User: The target is a pyridoxamine 5'-phosphate oxidase N-terminal domain-containing protein from Nitrososphaerota.

Target sequence: MSAGSTNLSEEELHHLFQFRNLVFLATLSKNGSPHVTPVWAEMVDDLILINTFESSAKNKHIINDKRIALSVVEQNNPYNMVSIKGRVIEQTTEGADEHLKRLAKRYLGLGKYYYRKPDHKRIILKIKPEKIMGLSIHPAFYFLAYSPWNK

Starting minibinder: MTPEEKQQFIIDAARVQFAQWLDEGITLDDLRFWRRYTAREYRKGPDPDLRVVVALLDVAIELYEEYEAEQAQ

Predicted starting complex, target first:
């Protein structure tokens, strides 16, 4: 049984996006400075979808530089984790309100949730992973008191 | 969830949402508007989810007020 891998299977990757795990998304400002924030995300097929306001700093950064990095650590097992380098391949307001509602139901458990900012729209950022580095713990280890970094 | 677990969930969610909203350029006035809007929707048709949203916004507004007070020092 492998303690871990630097290349996650598709199933292992999707697992990290199936729950309420916060995703920490890094974008690059115009001068190249990193900007990191927690976001909600889901994985649909081979794309990672996040939701933000069209006016957000992260969206403005991506207009200028499509490159991103992100990390996900499983909420209840911090040794299941991934680090991804990729790029935003699409920014769209189409379906963004529905997408936000889906994320809110997953992360907050709420069937009714929406935020309105006058004159601003929600936008979906569709991220294509390009380099994936991950570690996963086999499910048989979930019951251990701790999981040292030896996977 | 127990009432204590639900309260803690709301506090934790509000802290995360506060960080996201601050990054997104959401202002204290925006949060107050959203809170008023949600409370009005709740009065039109009470829904437990809307009560949770109001509670979440109350915590986030308090965090934002503390943040702005610290920036003024």
């Amino acid at each position: 049984m492998s303690a871990g891998s630097t290349n996650l299977s598709e199933e292992e990757l999707h697992h990290l996006f199936q729950f309420r795990n916060l995703v920490f998304l890094a974008t690059l400002s115009k001068n190249g400075s990193p900007h990191v924030t927690p976001v909600w995300a889901e994985m649909v097929d081979d794309l990672i979808l996040i939701n933000t306001f069209e006016s957000s700093a992260k969206n403005k950064h991506i207009i200028n530089d499509k490159r991103i990095a992100l990390s996900v650590v499983e909420q209840n097992n911090p040794y299941n984790m991934v680090s991804i380098k990729g790029r935003v391949i699409e920014q769209t307001t189409e379906g963004a309100d529905e997408h936000l509602k889906r994320l809110a139901k997953r992360y907050l458990g709420l069937g009714k949730y929406y935020y309105r900012k006058p004159d601003h729209k929600r936008i979906i950022l569709k991220i294509k992973p390009e380099k994936i580095m991950g570690l996963s713990i086999h499910p048989a280890f979930y019951f251990l008191a701790y999981s040292p970094w030896n996977k | 969830m127990t009432p204590e677990e639900k309260q803690q969930f709301i506090i934790d969610a509000a802290r995360v949402q506060f960080a996201q909203w601050l990054d997104e350029g959401i202002t204290l006035d925006d949060l107050r508007f959203w809170r008023r809007y949600t409370a009005r929707e709740y009065r039109k048709g009470p829904d437990p989810d809307l009560r949770v949203v109001v509670a979440l916004l109350d915590v986030a507004i308090e965090l934002y007020e503390e943040y702005e007070a610290e920036q003024a020092q």

Reply: All structures and binding effects discussed here are predicted by computation, not measured.

User: What does A13L do in the binder's first helix?

Reply: The modelled interaction gets much weaker. Ala13 only grazes the target's Leu108, and with leucine there the binder has no reliable placement. That one faint contact does not explain so large a loss.

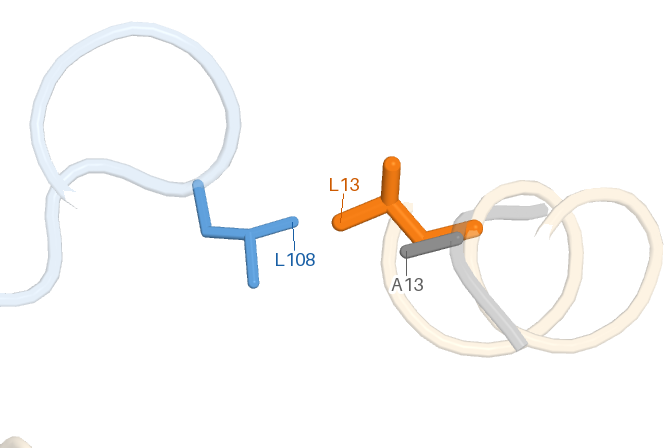
A13L beside target Leu108, with the old side chain gray, the new one orange and target residues blue. Dashes in these pictures mark polar contacts in a single prediction; some don't hold up in repeat predictions, and the text doesn't count them.

User: What about D23L, further along that helix?

Reply: The predicted effect is strongly negative. Asp23 hydrogen-bonds to the target's His35, rests against Thr37 and forms a salt bridge with Lys58. Leucine can make neither polar interaction, which probably explains why no dependable complex emerges.

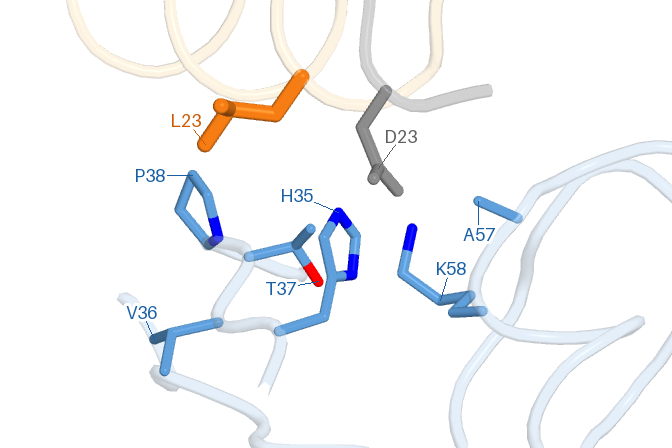
D23L with target His35, Thr37, Lys58 and nearby residues.

User: And its neighbor, with E24V?

Reply: The modelled interface deteriorates sharply. Glu24 hydrogen-bonds to the target's Thr52, lies against Phe53 and Ser56, and pairs with Arg122. The mutant's position is uncertain, plausibly because valine lacks both glutamate's reach and its negative charge.

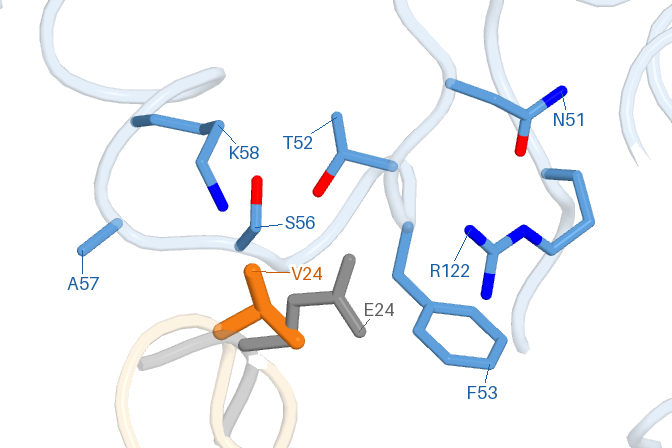
E24V overlaid on the starting pose, near target Thr52, Phe53, Ser56 and Arg122.

User: How does D23Q fare?

Reply: It is computed to be unfavorable, though less so than leucine. Glutamine is polar, but longer than aspartate and neutral, so it cannot keep the salt bridge to the target's Lys58. The binder finds no settled pose, suggesting that polarity alone is not enough.

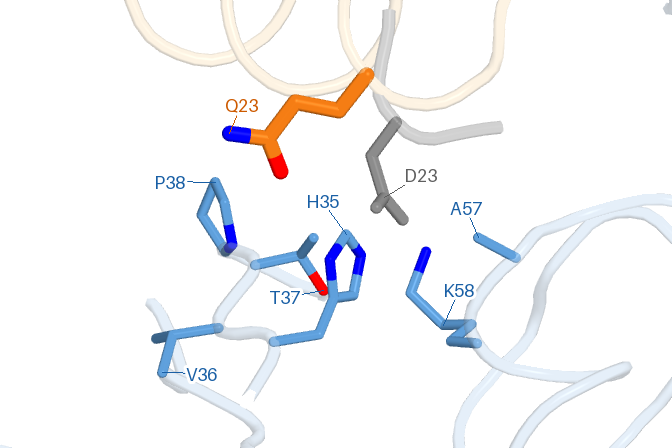
D23Q near target His35, Thr37, Pro38 and Lys58.

User: What happens with D23S?

Reply: The modelled interaction is about unchanged. Serine keeps the contact with the target's Thr37 but loses His35 and Lys58. The binder's Glu24 switches its salt bridge from the target's Arg122 to Lys58, perhaps compensating, while the binder's Ile26 leaves the target's Tyr115. The starting design remains the current lead.

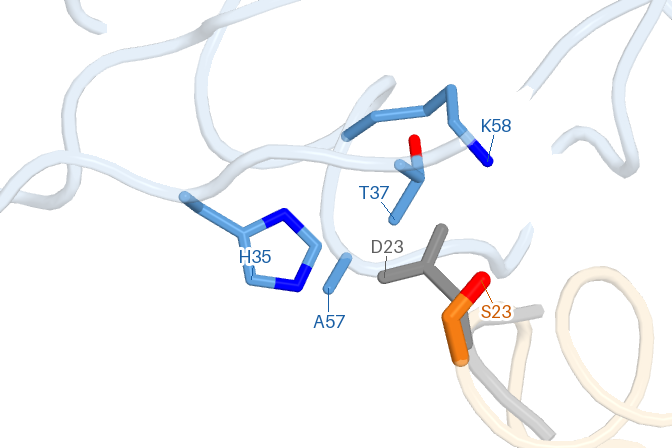
D23S with target His35, Thr37, Ala57 and Lys58.

User: And serine at binder position 13, A13S?

Reply: The predicted effect is neutral. Like alanine, serine just brushes the target's Leu108. Elsewhere, the binder's Trp21 replaces Ile26 against the target's Tyr115, and the binder's Trp34 trades packing on Tyr114 for a hydrogen bond to the Arg116 backbone. These exchanges seem to balance out.

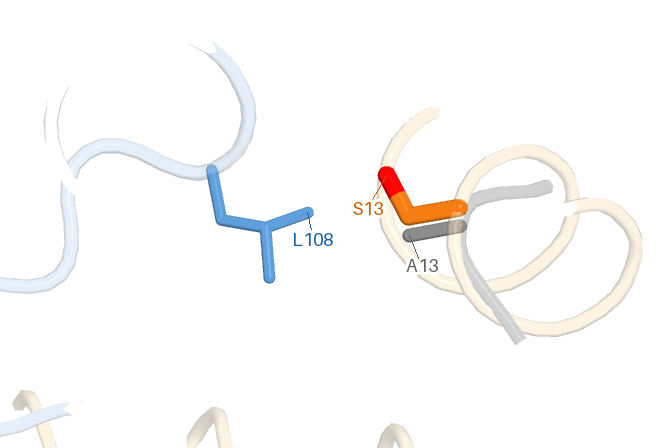
A13S next to target Leu108.

User: What does E41W do in the second helix?

Reply: This mutation is computed to be highly unfavorable. Glu41 has no lasting contact with the target, yet the tryptophan mutant cannot be placed with confidence. Lost contacts offer no explanation, though the large ring might crowd the nearby target loop.

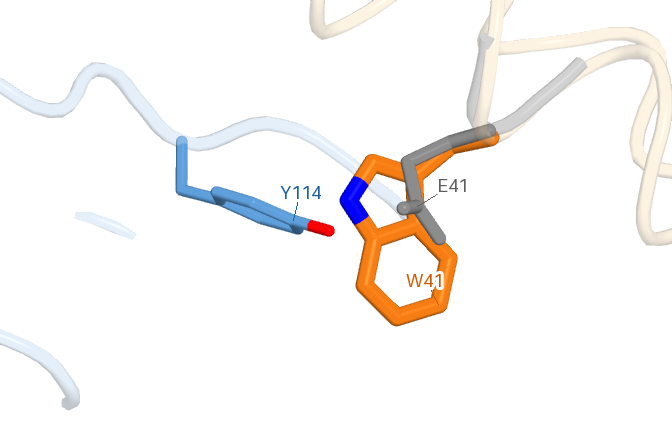
E41W superimposed on the starting pose, near target Tyr114.

User: How about D49E in the third helix?

Reply: The modelled interaction gets much stronger, making this mutant the current lead. Asp49 lies against the target's Leu110 and hydrogen-bonds to the backbone of Gly111 and Lys112. Glutamate keeps Leu110 and Gly111 but exchanges the Lys112 bond for one to Tyr114, which its extra methylene probably brings within reach.

The binder's Trp21 also gains a hydrogen bond to the target's Tyr113 and packing on Tyr115, and its Trp34 bonds to the Arg116 backbone. Packing is lost between binder Ile26, Asp30 and Trp34 and target Tyr115, Lys117 and Tyr114, respectively.

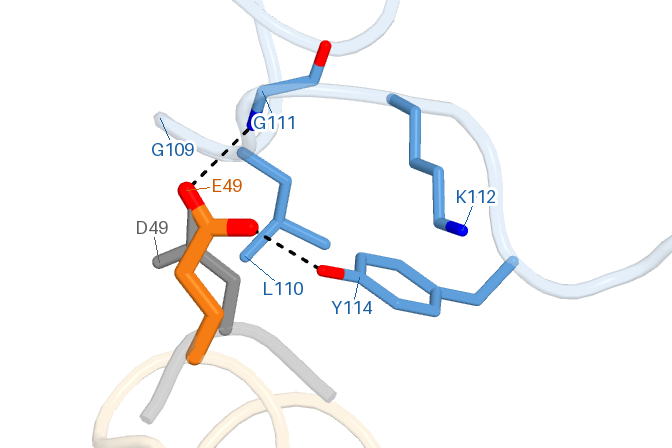
D49E beside target Gly109, Leu110, Gly111, Lys112 and Tyr114.

User: What does D23S do with Glu49 in place?

Reply: Here the predicted effect is negative. Serine again keeps only the target's Thr37, and the binder's Glu24 again loses the target's Arg122, but this time without picking up Lys58. The binder's Asp30 regains packing on the target's Lys117, apparently too little to offset two lost salt bridges.

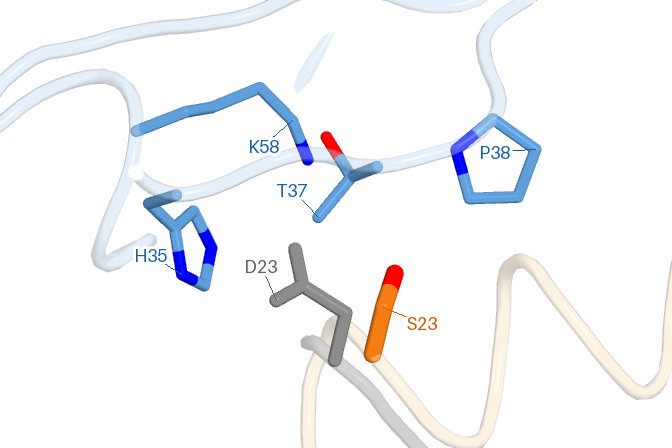
D23S with target His35, Thr37, Pro38 and Lys58.

User: And L50W?

Reply: The modelled interface deteriorates markedly. In the current lead, Leu50 sits against the target's Tyr114, whereas tryptophan lies against Lys112. The binder's Glu49 and Val53 also lose their hydrogen bond and packing with Tyr114, and its Trp34 loses the bond to the target's Arg116. New contacts appear, including a salt bridge from binder Asp47 to target Lys112, but the bulky ring seems to disrupt a better arrangement around Tyr114.

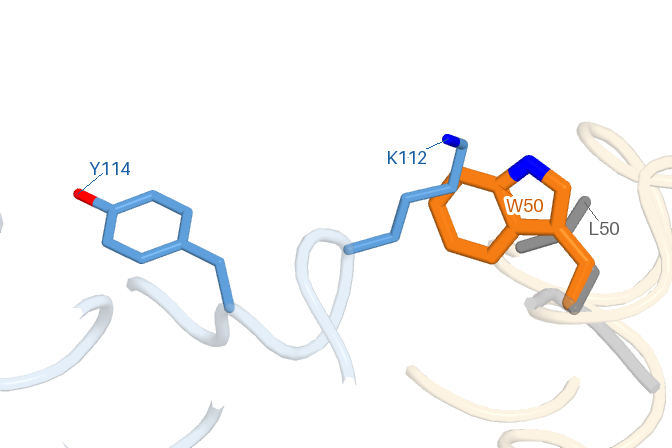
L50W with target Lys112 and Tyr114.

User: What is the effect of E49L?

Reply: The modelled interaction gets far weaker, and no trustworthy pose remains. Leucine might still touch the target's Leu110, but it cannot hydrogen-bond to Gly111 or Tyr114. Aspartate and glutamate both bond to this loop, so the position likely needs a hydrogen-bond acceptor.

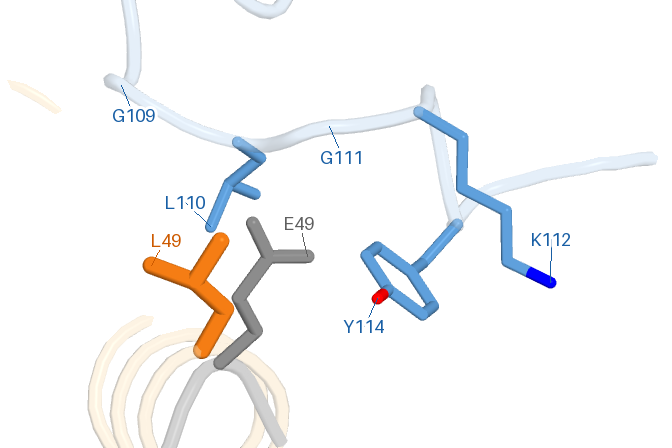
E49L placed on the current lead's pose, near target Leu110, Gly111 and Tyr114.

User: What about T38Y in the second helix?

Reply: The modelled interface improves. The binder's Thr38 makes no consistent contact, while tyrosine packs against the target's Tyr114 and hydrogen-bonds to its backbone. A long aromatic side chain tipped with a hydroxyl appears to span a gap that threonine cannot. This mutant, carrying D49E and T38Y, becomes the current lead.

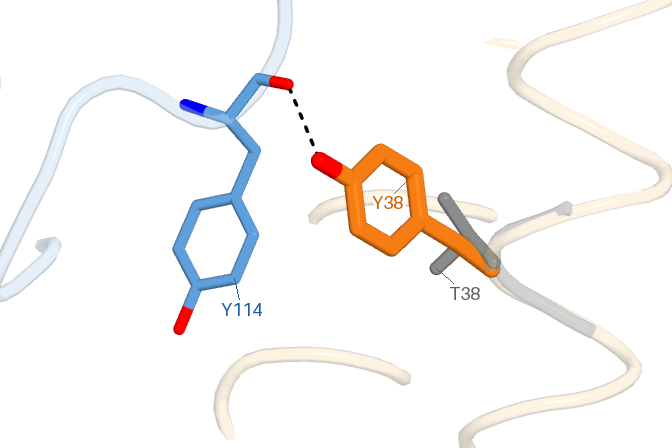
T38Y beside target Tyr114.

User: How does E62A in the third helix compare?

Reply: The predicted effect is negligible. Neither glutamate nor alanine here engages the target steadily, which fits a position outside the interface. The current lead keeps Glu62.

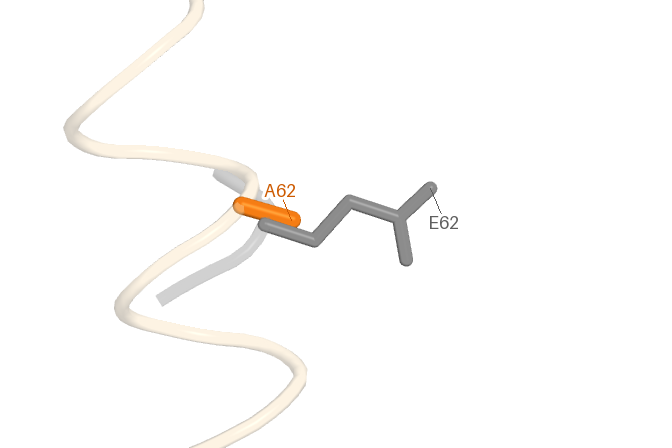
E62A, with no target residue close enough to draw.

User: And I26V, in the loop after the first helix?

Reply: The modelled interaction stays much the same. Ile26 touches the target's Phe53 and Lys117, and the shorter valine keeps only Phe53. The binder's Trp34 picks up Lys117, which may cover the loss. Ile26 is retained.

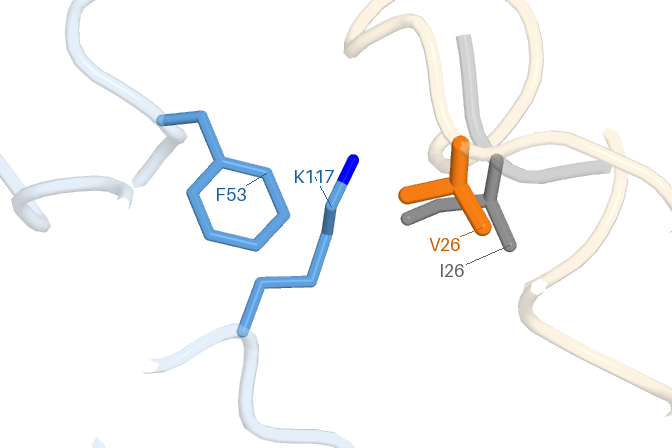
I26V with target Phe53 and Lys117.

User: What does V53M do in the third helix?

Reply: It is computed to be unfavorable. The binder's Val53 nestles against the target's Tyr114 and Tyr115, with a backbone hydrogen bond to the latter. Methionine keeps these and adds Leu110 and Tyr113, while binder Asp47 and Glu49 gain contacts with target Lys112. However, the binder's Gln17 and Trp21 both lose their hydrogen bonds to the target's Tyr113, and its Phe9 leaves the target's Arg20. The longer side chain may gain packing at the first helix's expense.

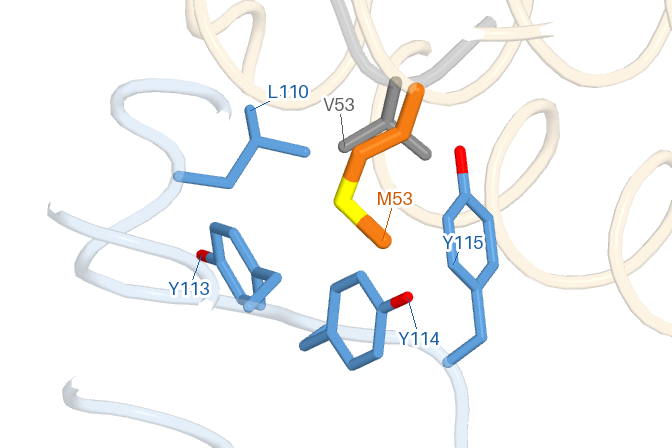
V53M among target Leu110, Tyr113, Tyr114 and Tyr115.

User: What does A13L do in the current lead?

Reply: This time the modelled interaction hardly changes, and the mutation is not kept. Leucine packs against the target's Leu108 more fully than alanine, but binder Phe9, Gln17 and Ile26 lose their packing or hydrogen bond with target Leu108, Tyr113 and Phe53, respectively. Given the large loss in the starting design, tolerance for leucine seems to depend on the rest of the interface.

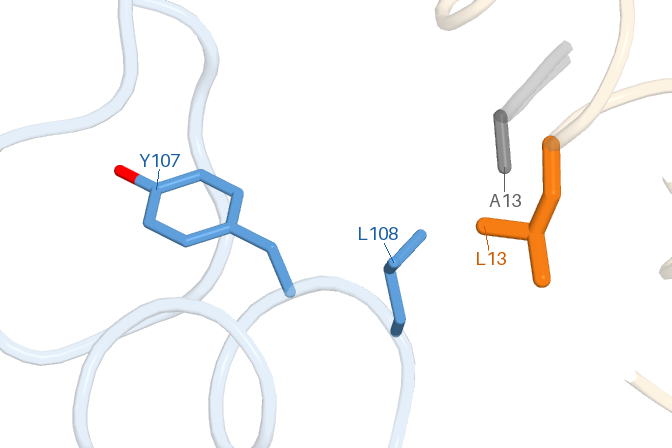
A13L near target Tyr107 and Leu108.

User: How does E24Y turn out?

Reply: The predicted effect is severely negative. In the current lead, Glu24 lies against the target's Phe53 and forms a salt bridge with Arg122. Tyrosine offers a ring but no charge, and the binding geometry becomes uncertain. As with valine, the missing carboxylate is a likely cause.

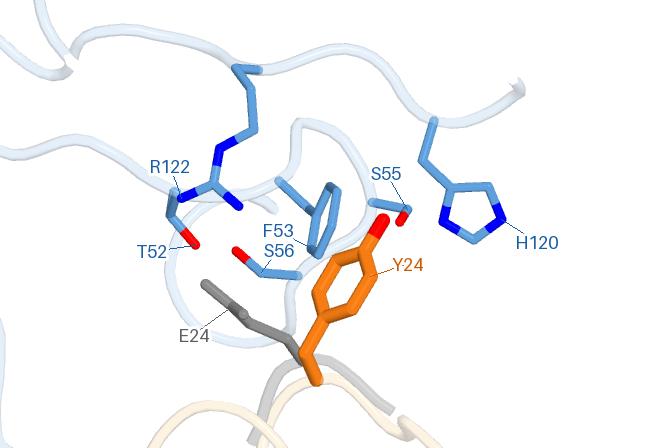
E24Y overlaid on the current lead's pose, near target Thr52, Phe53, Ser56 and Arg122.

User: And Q17F in the first helix?

Reply: The modelled interaction gets weaker. Gln17 rests on the target's Trp40 and hydrogen-bonds to Tyr113. Phenylalanine touches Trp40, Leu108, Tyr113 and Tyr115 but cannot make that bond. The binder's Trp21 also loses its bond to Tyr113, and its Ile26 leaves the target's Phe53, although binder Gln20 gains a bond to the target's Pro38 backbone. As with V53M, extra packing seems a poor trade for both Tyr113 hydrogen bonds.

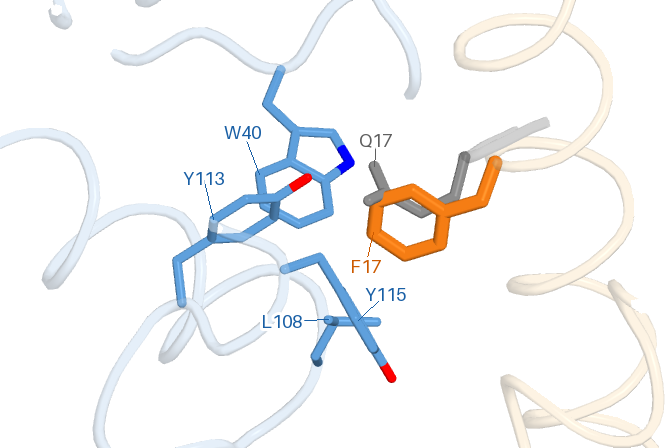
Q17F among target Trp40, Leu108, Tyr113 and Tyr115.

User: What about E24K?

Reply: The modelled interface deteriorates greatly, with no well-defined pose. Lysine puts a positive charge where glutamate pairs with the target's Arg122, probably turning attraction into repulsion.

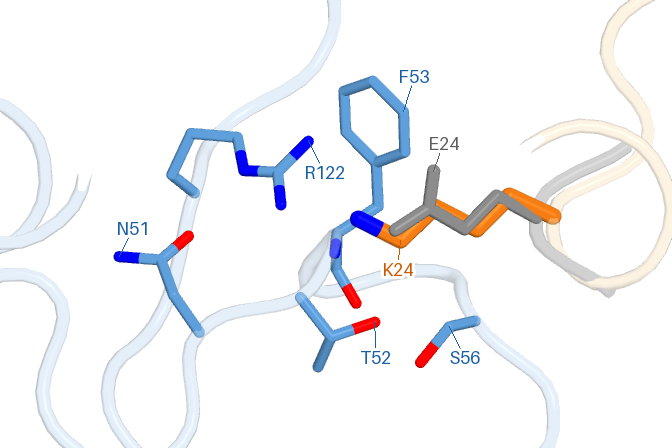
E24K superimposed on the current lead's pose, near target Thr52, Phe53, Ser56 and Arg122.

User: Which design comes out best overall?

Reply: The one carrying D49E and T38Y. Its interface is modelled with confidence, and its predicted interaction is much stronger than the starting design's.

Final sequence: MTPEEKQQFIIDAARVQFAQWLDEGITLDDLRFWRRYYAREYRKGPDPELRVVVALLDVAIELYEEYEAEQAQ

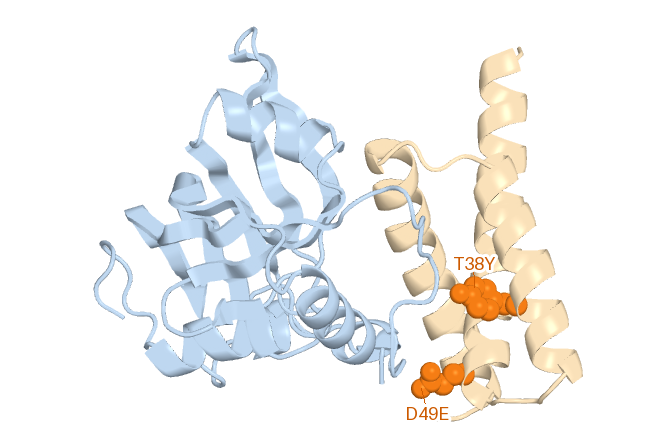
The final complex, with the target pale blue, the binder pale orange and the side chains that differ from the start as orange spheres.

User: What does this target want from a binder?

Reply: The predictions favor a close fit to the target loop from Leu110 to Lys117, especially Tyr114, which both retained mutations engage. Binder position 49 does best with glutamate, which bonds to Gly111 and Tyr114, and position 38 with tyrosine, which both packs and hydrogen-bonds. Binder Leu50 and Val53 supply modestly sized hydrophobic packing, while Trp34 contacts the target's Tyr115 and Arg116. The target's Tyr113 appears to prefer hydrogen-bonding partners, here Gln17 and Trp21.

The predictions also favor two acidic binder residues: Asp23 facing the target's His35 and Lys58, and Glu24 facing its Phe53 and Arg122. Binder position 26 accepts isoleucine or valine, position 62 tolerates alanine, and position 13 is safest kept small.

They argue against removing the carboxylates at binder positions 23, 24 and 49, placing tryptophan at 41 or 50, and adding hydrophobic bulk at 17 or 53 that costs the hydrogen bonds to the target's Tyr113.